# Editing a nanobody against an AraC family transcriptional regulator

The target was an AraC family transcriptional regulator from Cupriavidus: MTEPPARAILYIHTVSGYCPMPLYQSDSILLEAYYFGDDSESLRLPCGSVCVGAGAILVDGIEPRQLQALRWTPDFLSFDAQGTRHRYPVSRPALVGPGQARFALL

The starting nanobody, numbered sequentially along its chain, was: EVQLVESGGGLVQPGGSLTLSCAASGSTFIIFLMAWYRQAPGKKRELVAGIFLDGRTEYADSVKGRFTISRDNAKNSVYLQMNSLRAEDTAVYYCAVKLLNEPEYYHWGQGTLVTVSS

The predicted pose of the binder on its target:
Amino acid sequence: MTEPPARAILYIHTVSGYCPMPLYQSDSILLEAYYFGDDSESLRLPCGSVCVGAGAILVDGIEPRQLQALRWTPDFLSFDAQGTRHRYPVSRPALVGPGQARFALL
Amino acid sequence: EVQLVESGGGLVQPGGSLTLSCAASGSTFIIFLMAWYRQAPGKKRELVAGIFLDGRTEYADSVKGRFTISRDNAKNSVYLQMNSLRAEDTAVYYCAVKLLNEPEYYHWGQGTLVTVSS
Repeated sequence: MTEPPARAILYIHTVSGYCPMPLYQSDSILLEAYYFGDDSESLRLPCGSVCVGAGAILVDGIEPRQLQALRWTPDFLSFDAQGTRHRYPVSRPALVGPGQARFALL
Repeated sequence: EVQLVESGGGLVQPGGSLTLSCAASGSTFIIFLMAWYRQAPGKKRELVAGIFLDGRTEYADSVKGRFTISRDNAKNSVYLQMNSLRAEDTAVYYCAVKLLNEPEYYHWGQGTLVTVSS
């Protein structure tokens, strides 16, 4: 009966380009790393939106200094959107435009 | 529930070699990282070598250059090639894994004894 909202067709312009789909509105991402011992790392970064592509996640609204200060490689990226927690295995973040970061999907 | 079976332990003379194997079985899972730990009598359990899903490895300083960890994802197996063995390598060696969907927790094997003695 119900179809997905019309925004499923909508392309959102970002600073570095278009996000084909899906695009999520989220206030922050959580980055996590897990190691061989009992230690782990996490860092929550404010953001404006998260675009989940076929091979990468694009996050807009990131303060570049916060990402550049990261001293460890994230293994997971999570965010809350549409009442659901989304979690993806990721690697190698890169800044790809003003306030935009790309995380390679594993 | 994942089950881990270690093999390859035994008695070996100093300077010798052994290959430890660990096979993971059970329900469908993806192993995020695999590691070998060891514990000698009266000592704390310590990481020997580990390998991530993406191939990054770590080694204890005491085994660098002598031990090599590898994984075969198709067989859900991890191996530890131990060369130039020394008496201080004598320990029970444990296989351990963290699963992708629960990377916070290790699943442990039962251990296999390695004795390096003349």

All structures and changes in binding described here were predicted by computer, and none was measured experimentally.

## Step 1: G50->L + P103->V

The binder's G50, in CDR2, grazed target F36, while P103, in CDR3, rested against target Y34, F76 and R87. With leucine and valine in their places, the design was predicted to bind far worse, and the starting sequence remained the running best. The variant could not be placed reliably on the target. Crowding at position 50 or loss of proline's rigidity could have been responsible.

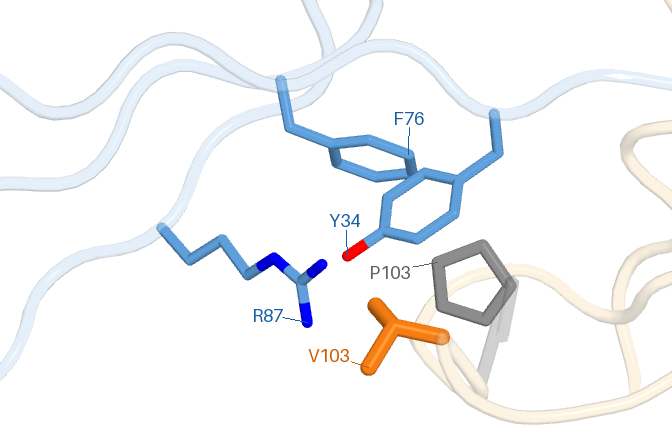
P103->V laid onto the earlier pose, with the old side chain gray, the new one orange and target Y34, F76 and R87 blue. These views use one predicted model apiece and draw its polar contacts as dashes; the text counts only contacts that most of the models share.

## Step 2: L33->I + L100->V

Two binder leucines became beta-branched residues: L33 in CDR1, which touched target F36, and L100 in CDR3, which touched target F76 and P89. The result was a predicted gain, and both edits were carried forward. I33 reached target Y35 as well as F36, V100 kept the old partners, and binder L53 met target L106. Branching near the backbone may have made the packing snugger, although neither edit was tested alone.

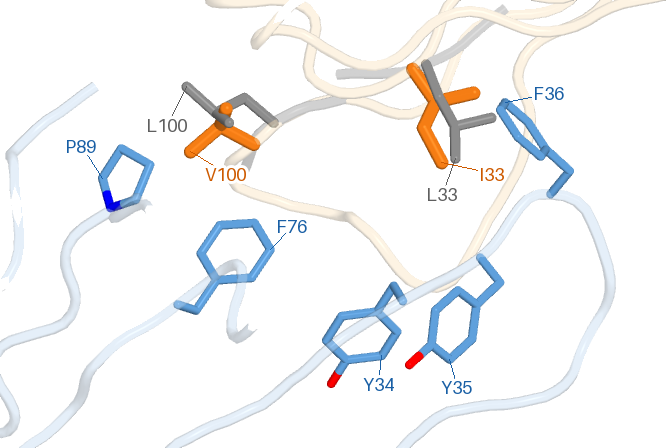
L33->I + L100->V beside target Y34, Y35, F36, F76 and P89.

## Step 3: K98->A + E104->T

In CDR3, K98 hydrogen-bonded to the backbone of target Y35 and G37, and E104 lay against target Y34. Shortening both side chains was predicted to be damaging. T104 still touched Y34, but A98 made no lasting contact, and binder Y37 lost its hydrogen bond to target F36. Binder I33 and F52 also let go of target Y35. Despite some new contacts elsewhere, the pattern suggested that lysine had held this target loop in place.

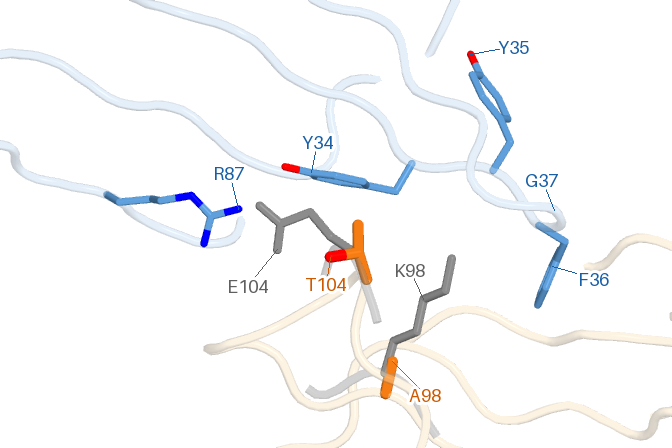
K98->A + E104->T with target Y34, Y35, F36, G37 and R87.

## Step 4: V100->T

The binder's V100, which leaned on target F76 and P89, was exchanged for the similarly shaped but polar threonine. The edit was predicted to be tolerated, without an advantage, so valine stayed. T100 kept the contact with F76 and lost that with P89, which suggested that P89 contributed little here.

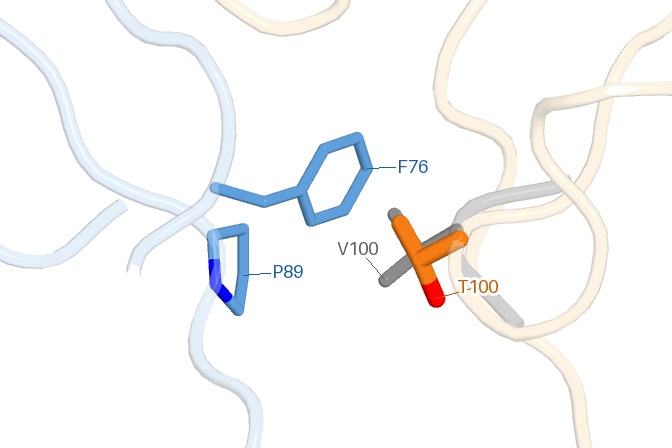
V100->T next to target F76 and P89.

## Step 5: K98->R + E104->G

Arginine replaced binder K98, the hydrogen-bond donor to target Y35 and G37, while glycine removed the E104 side chain from target Y34. This variant was expected to be a weaker binder than the running best. R98 bonded only to G37, G104 hardly reached Y34, and binder I33 and F52 again lost target Y35. Positive charge alone was perhaps not enough at position 98, though a flexible glycine could also have loosened CDR3.

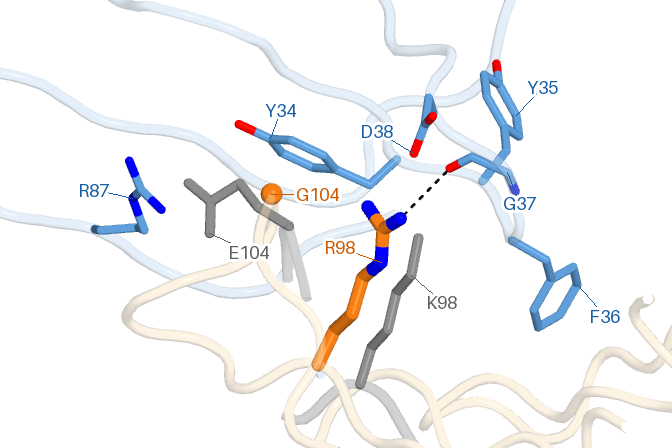
K98->R + E104->G among target Y34, Y35, F36, G37, D38 and R87.

## Step 6: I51->Y + E58->I

Both edits fell in CDR2, where I51 only brushed target F36 and E58 pressed against it. Together they produced a predicted loss. The new side chains met F36 much as the old ones had, so their contacts did not explain it. Elsewhere, binder A35 reached target F36, and binder D54 touched target L106 but also came near target D75, where like charges may have repelled.

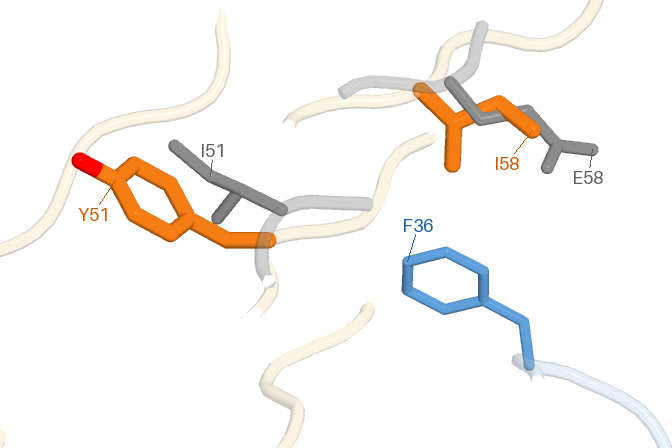
I51->Y + E58->I with target F36.

## Step 7: F32->L

The ring of F32, in CDR1, sat against target Y34, D75 and F76. With leucine there, the nanobody was predicted to bind worse. L32 retained D75 and F76 but not Y34, and binder P103 lost touch with target R87. Although still hydrophobic, leucine probably covered this aromatic patch less fully than the broad, flat ring had.

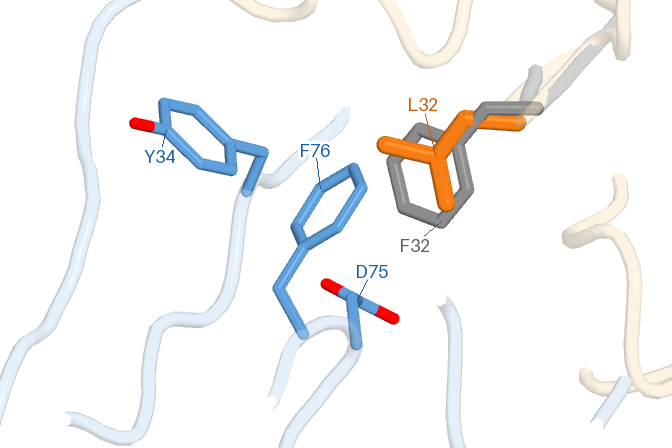
F32->L facing target Y34, D75 and F76.

## Step 8: F32->Y + R56->N

This step added a hydroxyl to binder F32, beside target Y34, D75 and F76, and replaced R56, the CDR2 residue that formed a salt bridge with D75. A weaker binder was predicted. Y32 hydrogen-bonded to D75 and the Y34 backbone but no longer packed against Y34. N56 had no stable partner, and binder L53 left target L106. The new hydrogen bonds apparently did not repay the lost packing and salt bridge.

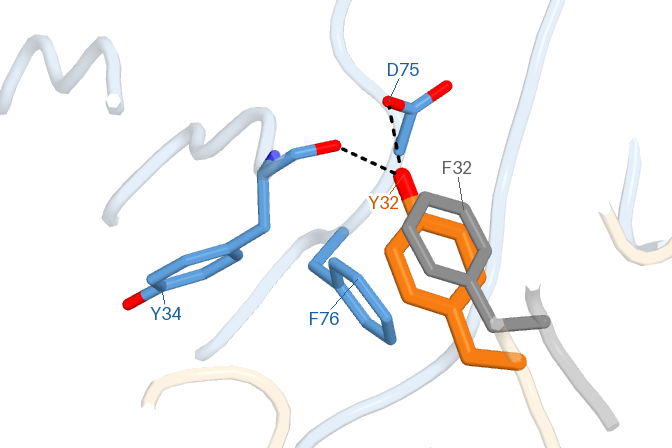
F32->Y alongside target Y34, D75 and F76.

## Step 9: E58->L + P103->W

Leucine took the place of binder E58 on target F36, and tryptophan that of binder P103 on target Y34, F76 and R87. The predicted loss was large, and no dependable model of the complex emerged. As in step 1, proline had been removed, which hinted that its compact ring shaped CDR3 to fit. A contribution from L58 could not be excluded.

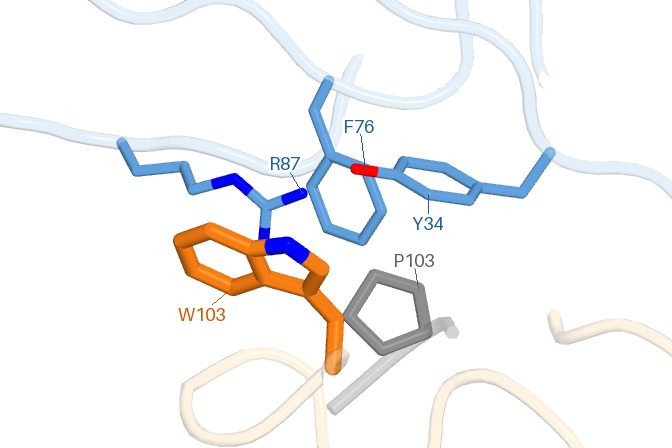
P103->W with target Y34, F76 and R87.

## Step 10: G50->W

Binder G50, at the edge of contact with target F36, was changed on its own to the largest residue. The edit was predicted to be severely damaging and left the binding arrangement uncertain. Glycine probably left room for F36 or for the binder side chains around it, an explanation that also fitted the leucine in step 1.

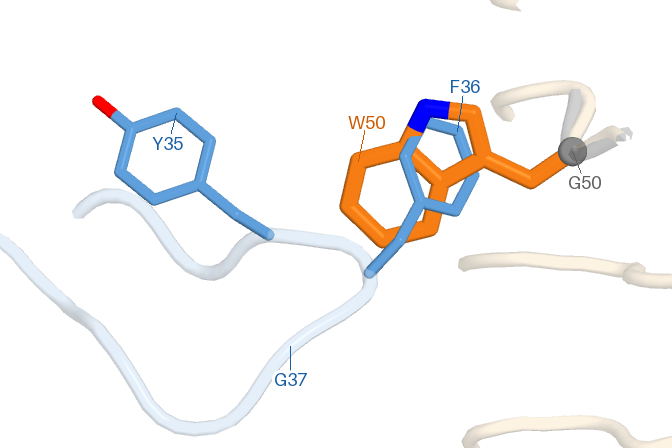
G50->W laid onto the earlier pose, with target Y35, F36 and G37.

## Step 11: Y105->S

Y105, in CDR3, had no persistent contact with the target. Changing it to serine left predicted binding about the same, and the edit was not kept. S105 was equally uninvolved, although binder D54 picked up target L106. The aromatic ring at this position seemed dispensable for the interface.

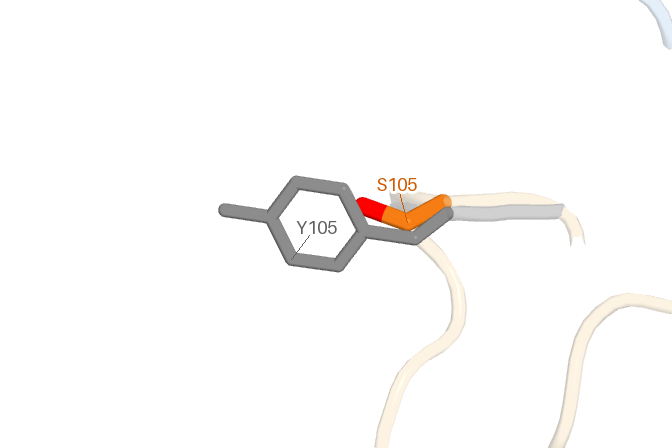
Y105->S, with no target residue close enough to draw.

## Step 12: I30->R

Arginine was introduced in CDR1 at I30, which had no regular partner on the target. The edit was predicted to be advantageous and joined the running best. R30 hydrogen-bonded to the backbone of target L106, and binder D54 settled against the same residue. Arginine's length and polar tip likely let it reach a group that isoleucine could not bond to.

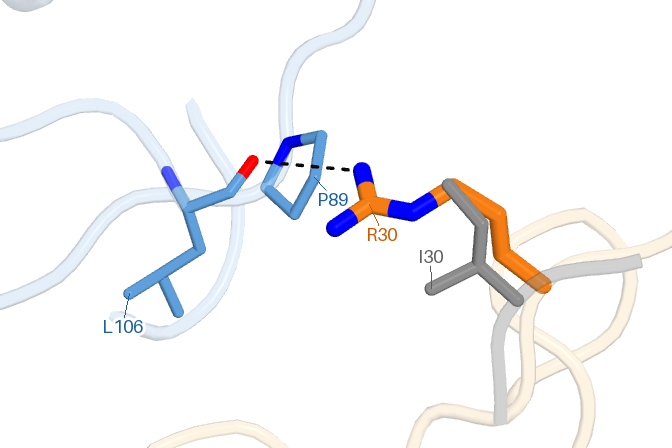
I30->R near target P89 and L106.

## Step 13: E58->M

Binder E58, lying along target F36, became methionine, which is similarly long but uncharged. Predicted binding scarcely changed, so glutamate remained. M58 made the same contact, suggesting that F36 used the body of the side chain and had little need of its charge.

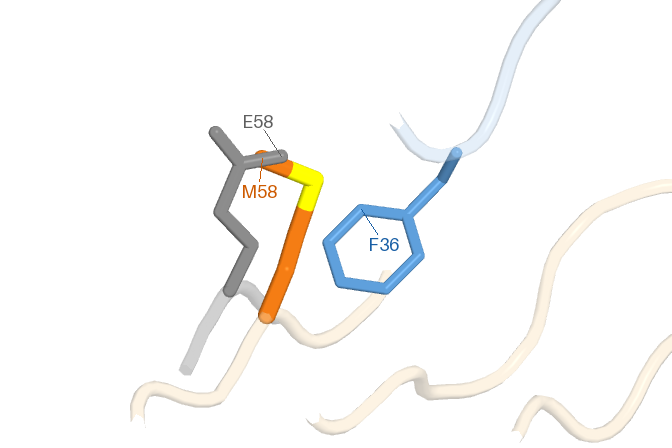
E58->M against target F36.

## Step 14: F32->I

Isoleucine was substituted for binder F32 at its contact with target Y34, D75 and F76. The design was expected to bind worse than the running best. I32 held none of those contacts consistently, and neighboring binder I33 lost target Y35. A short, beta-branched side chain probably could not span the distance that the ring had.

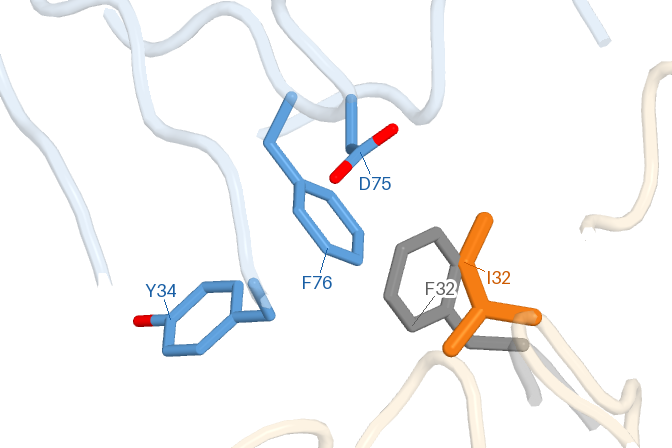
F32->I with target Y34, D75 and F76.

## Step 15: F32->H + V100->Q

Polar residues replaced binder F32, which touched target Y34, D75 and F76, and binder V100, which touched target F76 and P89. The pair was predicted to be damaging. Q100 preserved valine's contacts. H32, like tyrosine before it, hydrogen-bonded to D75 and the Y34 backbone while giving up packing against Y34. That trade, or the cost of partly burying polar groups, may have accounted for the result.

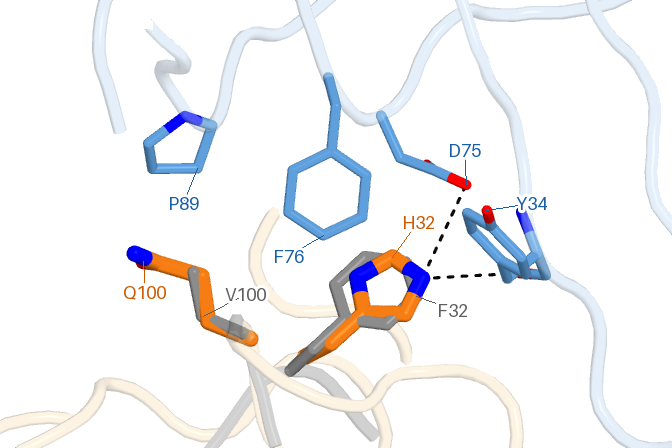
F32->H + V100->Q beside target Y34, D75, F76 and P89.

## Step 16: F52->W + E104->T

In CDR2, F52 lay against target Y35 and F36, and in CDR3, E104 touched target Y34. With tryptophan and threonine at these positions, the nanobody was expected to be a much stronger binder, and it became the running best. W52 kept the packing and added a hydrogen bond to the Y34 backbone. T104 stayed on Y34, and binder V100 gained a backbone hydrogen bond to target R87. Tryptophan's combination of a broad ring and an NH donor plausibly suited the site, but its share could not be separated from threonine's. The result also made K98->A the likelier cause of the predicted loss in step 3.

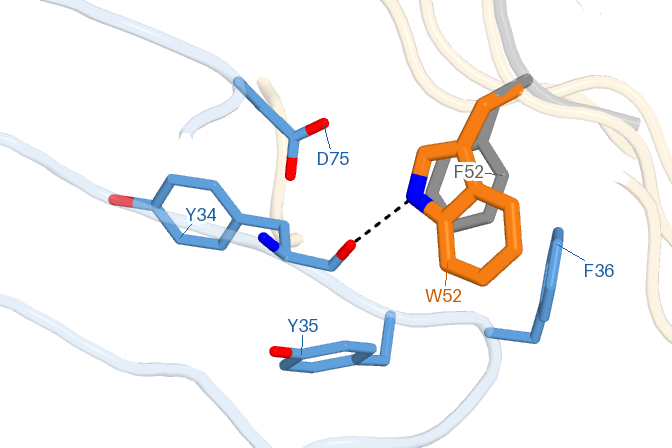
F52->W with target Y34, Y35, F36 and D75.

## Step 17: E58->S + P103->S

Serines replaced binder E58, on target F36, and binder P103, which by now touched target Y34 and F76. A large predicted loss followed. Both serines kept those partners, so the contacts offered no explanation. Smaller packing surfaces or a more mobile CDR3 were possible causes, the latter consistent with the earlier proline replacements.

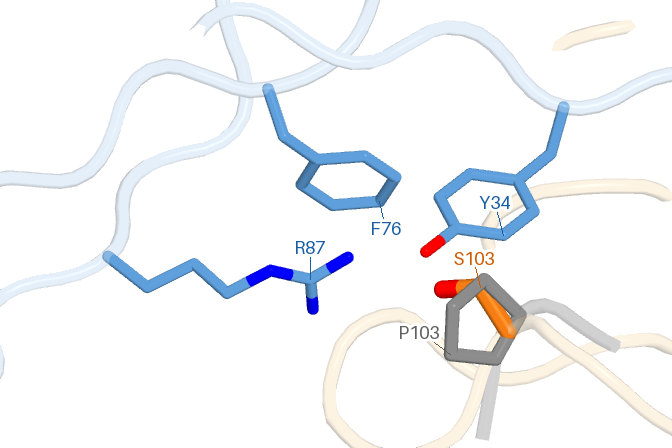
P103->S next to target Y34, F76 and R87.

## Step 18: F32->L + W52->K

Binder F32, against target Y34, D75 and F76, again became leucine. Lysine replaced binder W52, which bonded to the Y34 backbone and covered target Y35 and F36. The combination was predicted to be tolerated, with no clear gain, and was not adopted. L32 lost Y34 as before, and K52 lost Y35. However, K52 kept the backbone hydrogen bond and the F36 contact while forming a salt bridge with D75. Since F32->L alone had brought a predicted loss in an earlier design, this bridge may have compensated.

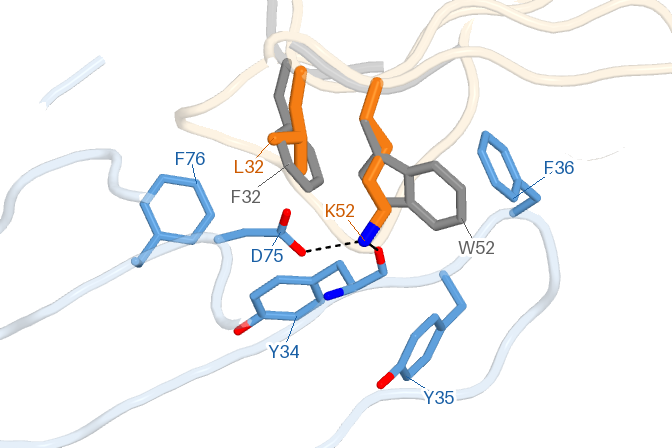
F32->L + W52->K among target Y34, Y35, F36, D75 and F76.

## The outcome: I30->R + L33->I + F52->W + L100->V + E104->T

The best design overall combined the edits of steps 2, 12 and 16. Its interface was modelled with confidence, and it was predicted to bind far better than the starting nanobody.

Its sequence was: EVQLVESGGGLVQPGGSLTLSCAASGSTFRIFIMAWYRQAPGKKRELVAGIWLDGRTEYADSVKGRFTISRDNAKNSVYLQMNSLRAEDTAVYYCAVKLVNEPTYYHWGQGTLVTVSS

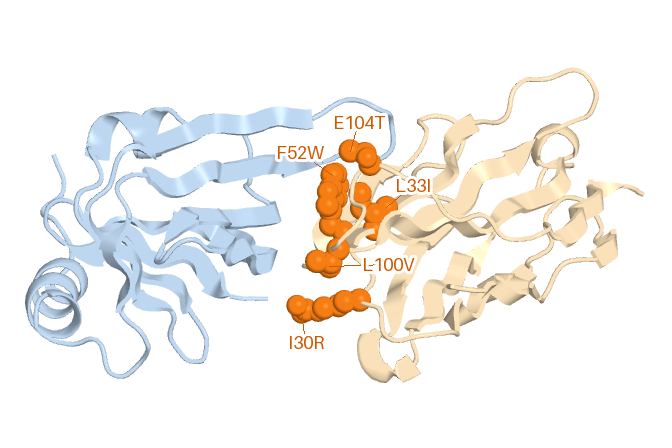
The whole final complex, with the target pale blue, the binder pale orange and the side chains changed from the start as orange spheres.

The predictions favored a binder that surrounded target F36 and hydrogen-bonded to the backbone from Y34 to G37. Binder I33, L47, W52, E58 and Y106 supplied the packing, while binder Y37, W52, K98 and Y106 supplied the bonds. Lysine was preferred at position 98, and position 52 appeared to suit a side chain that could both pack and donate a hydrogen bond.

Against target Y34 and F76, the favored binder residues were phenylalanine at 32 and proline at 103, with valine or threonine at 100 touching F76. Binder R56 paired with target D75, and R30 extended the interface to target L106. Methionine at binder position 58 and serine at 105 made little predicted difference.

The predictions argued against bulk at binder position 50 and against replacing F32 without compensation. They also favored retaining K98, R56 and especially P103, although those residues were only ever changed alongside another edit.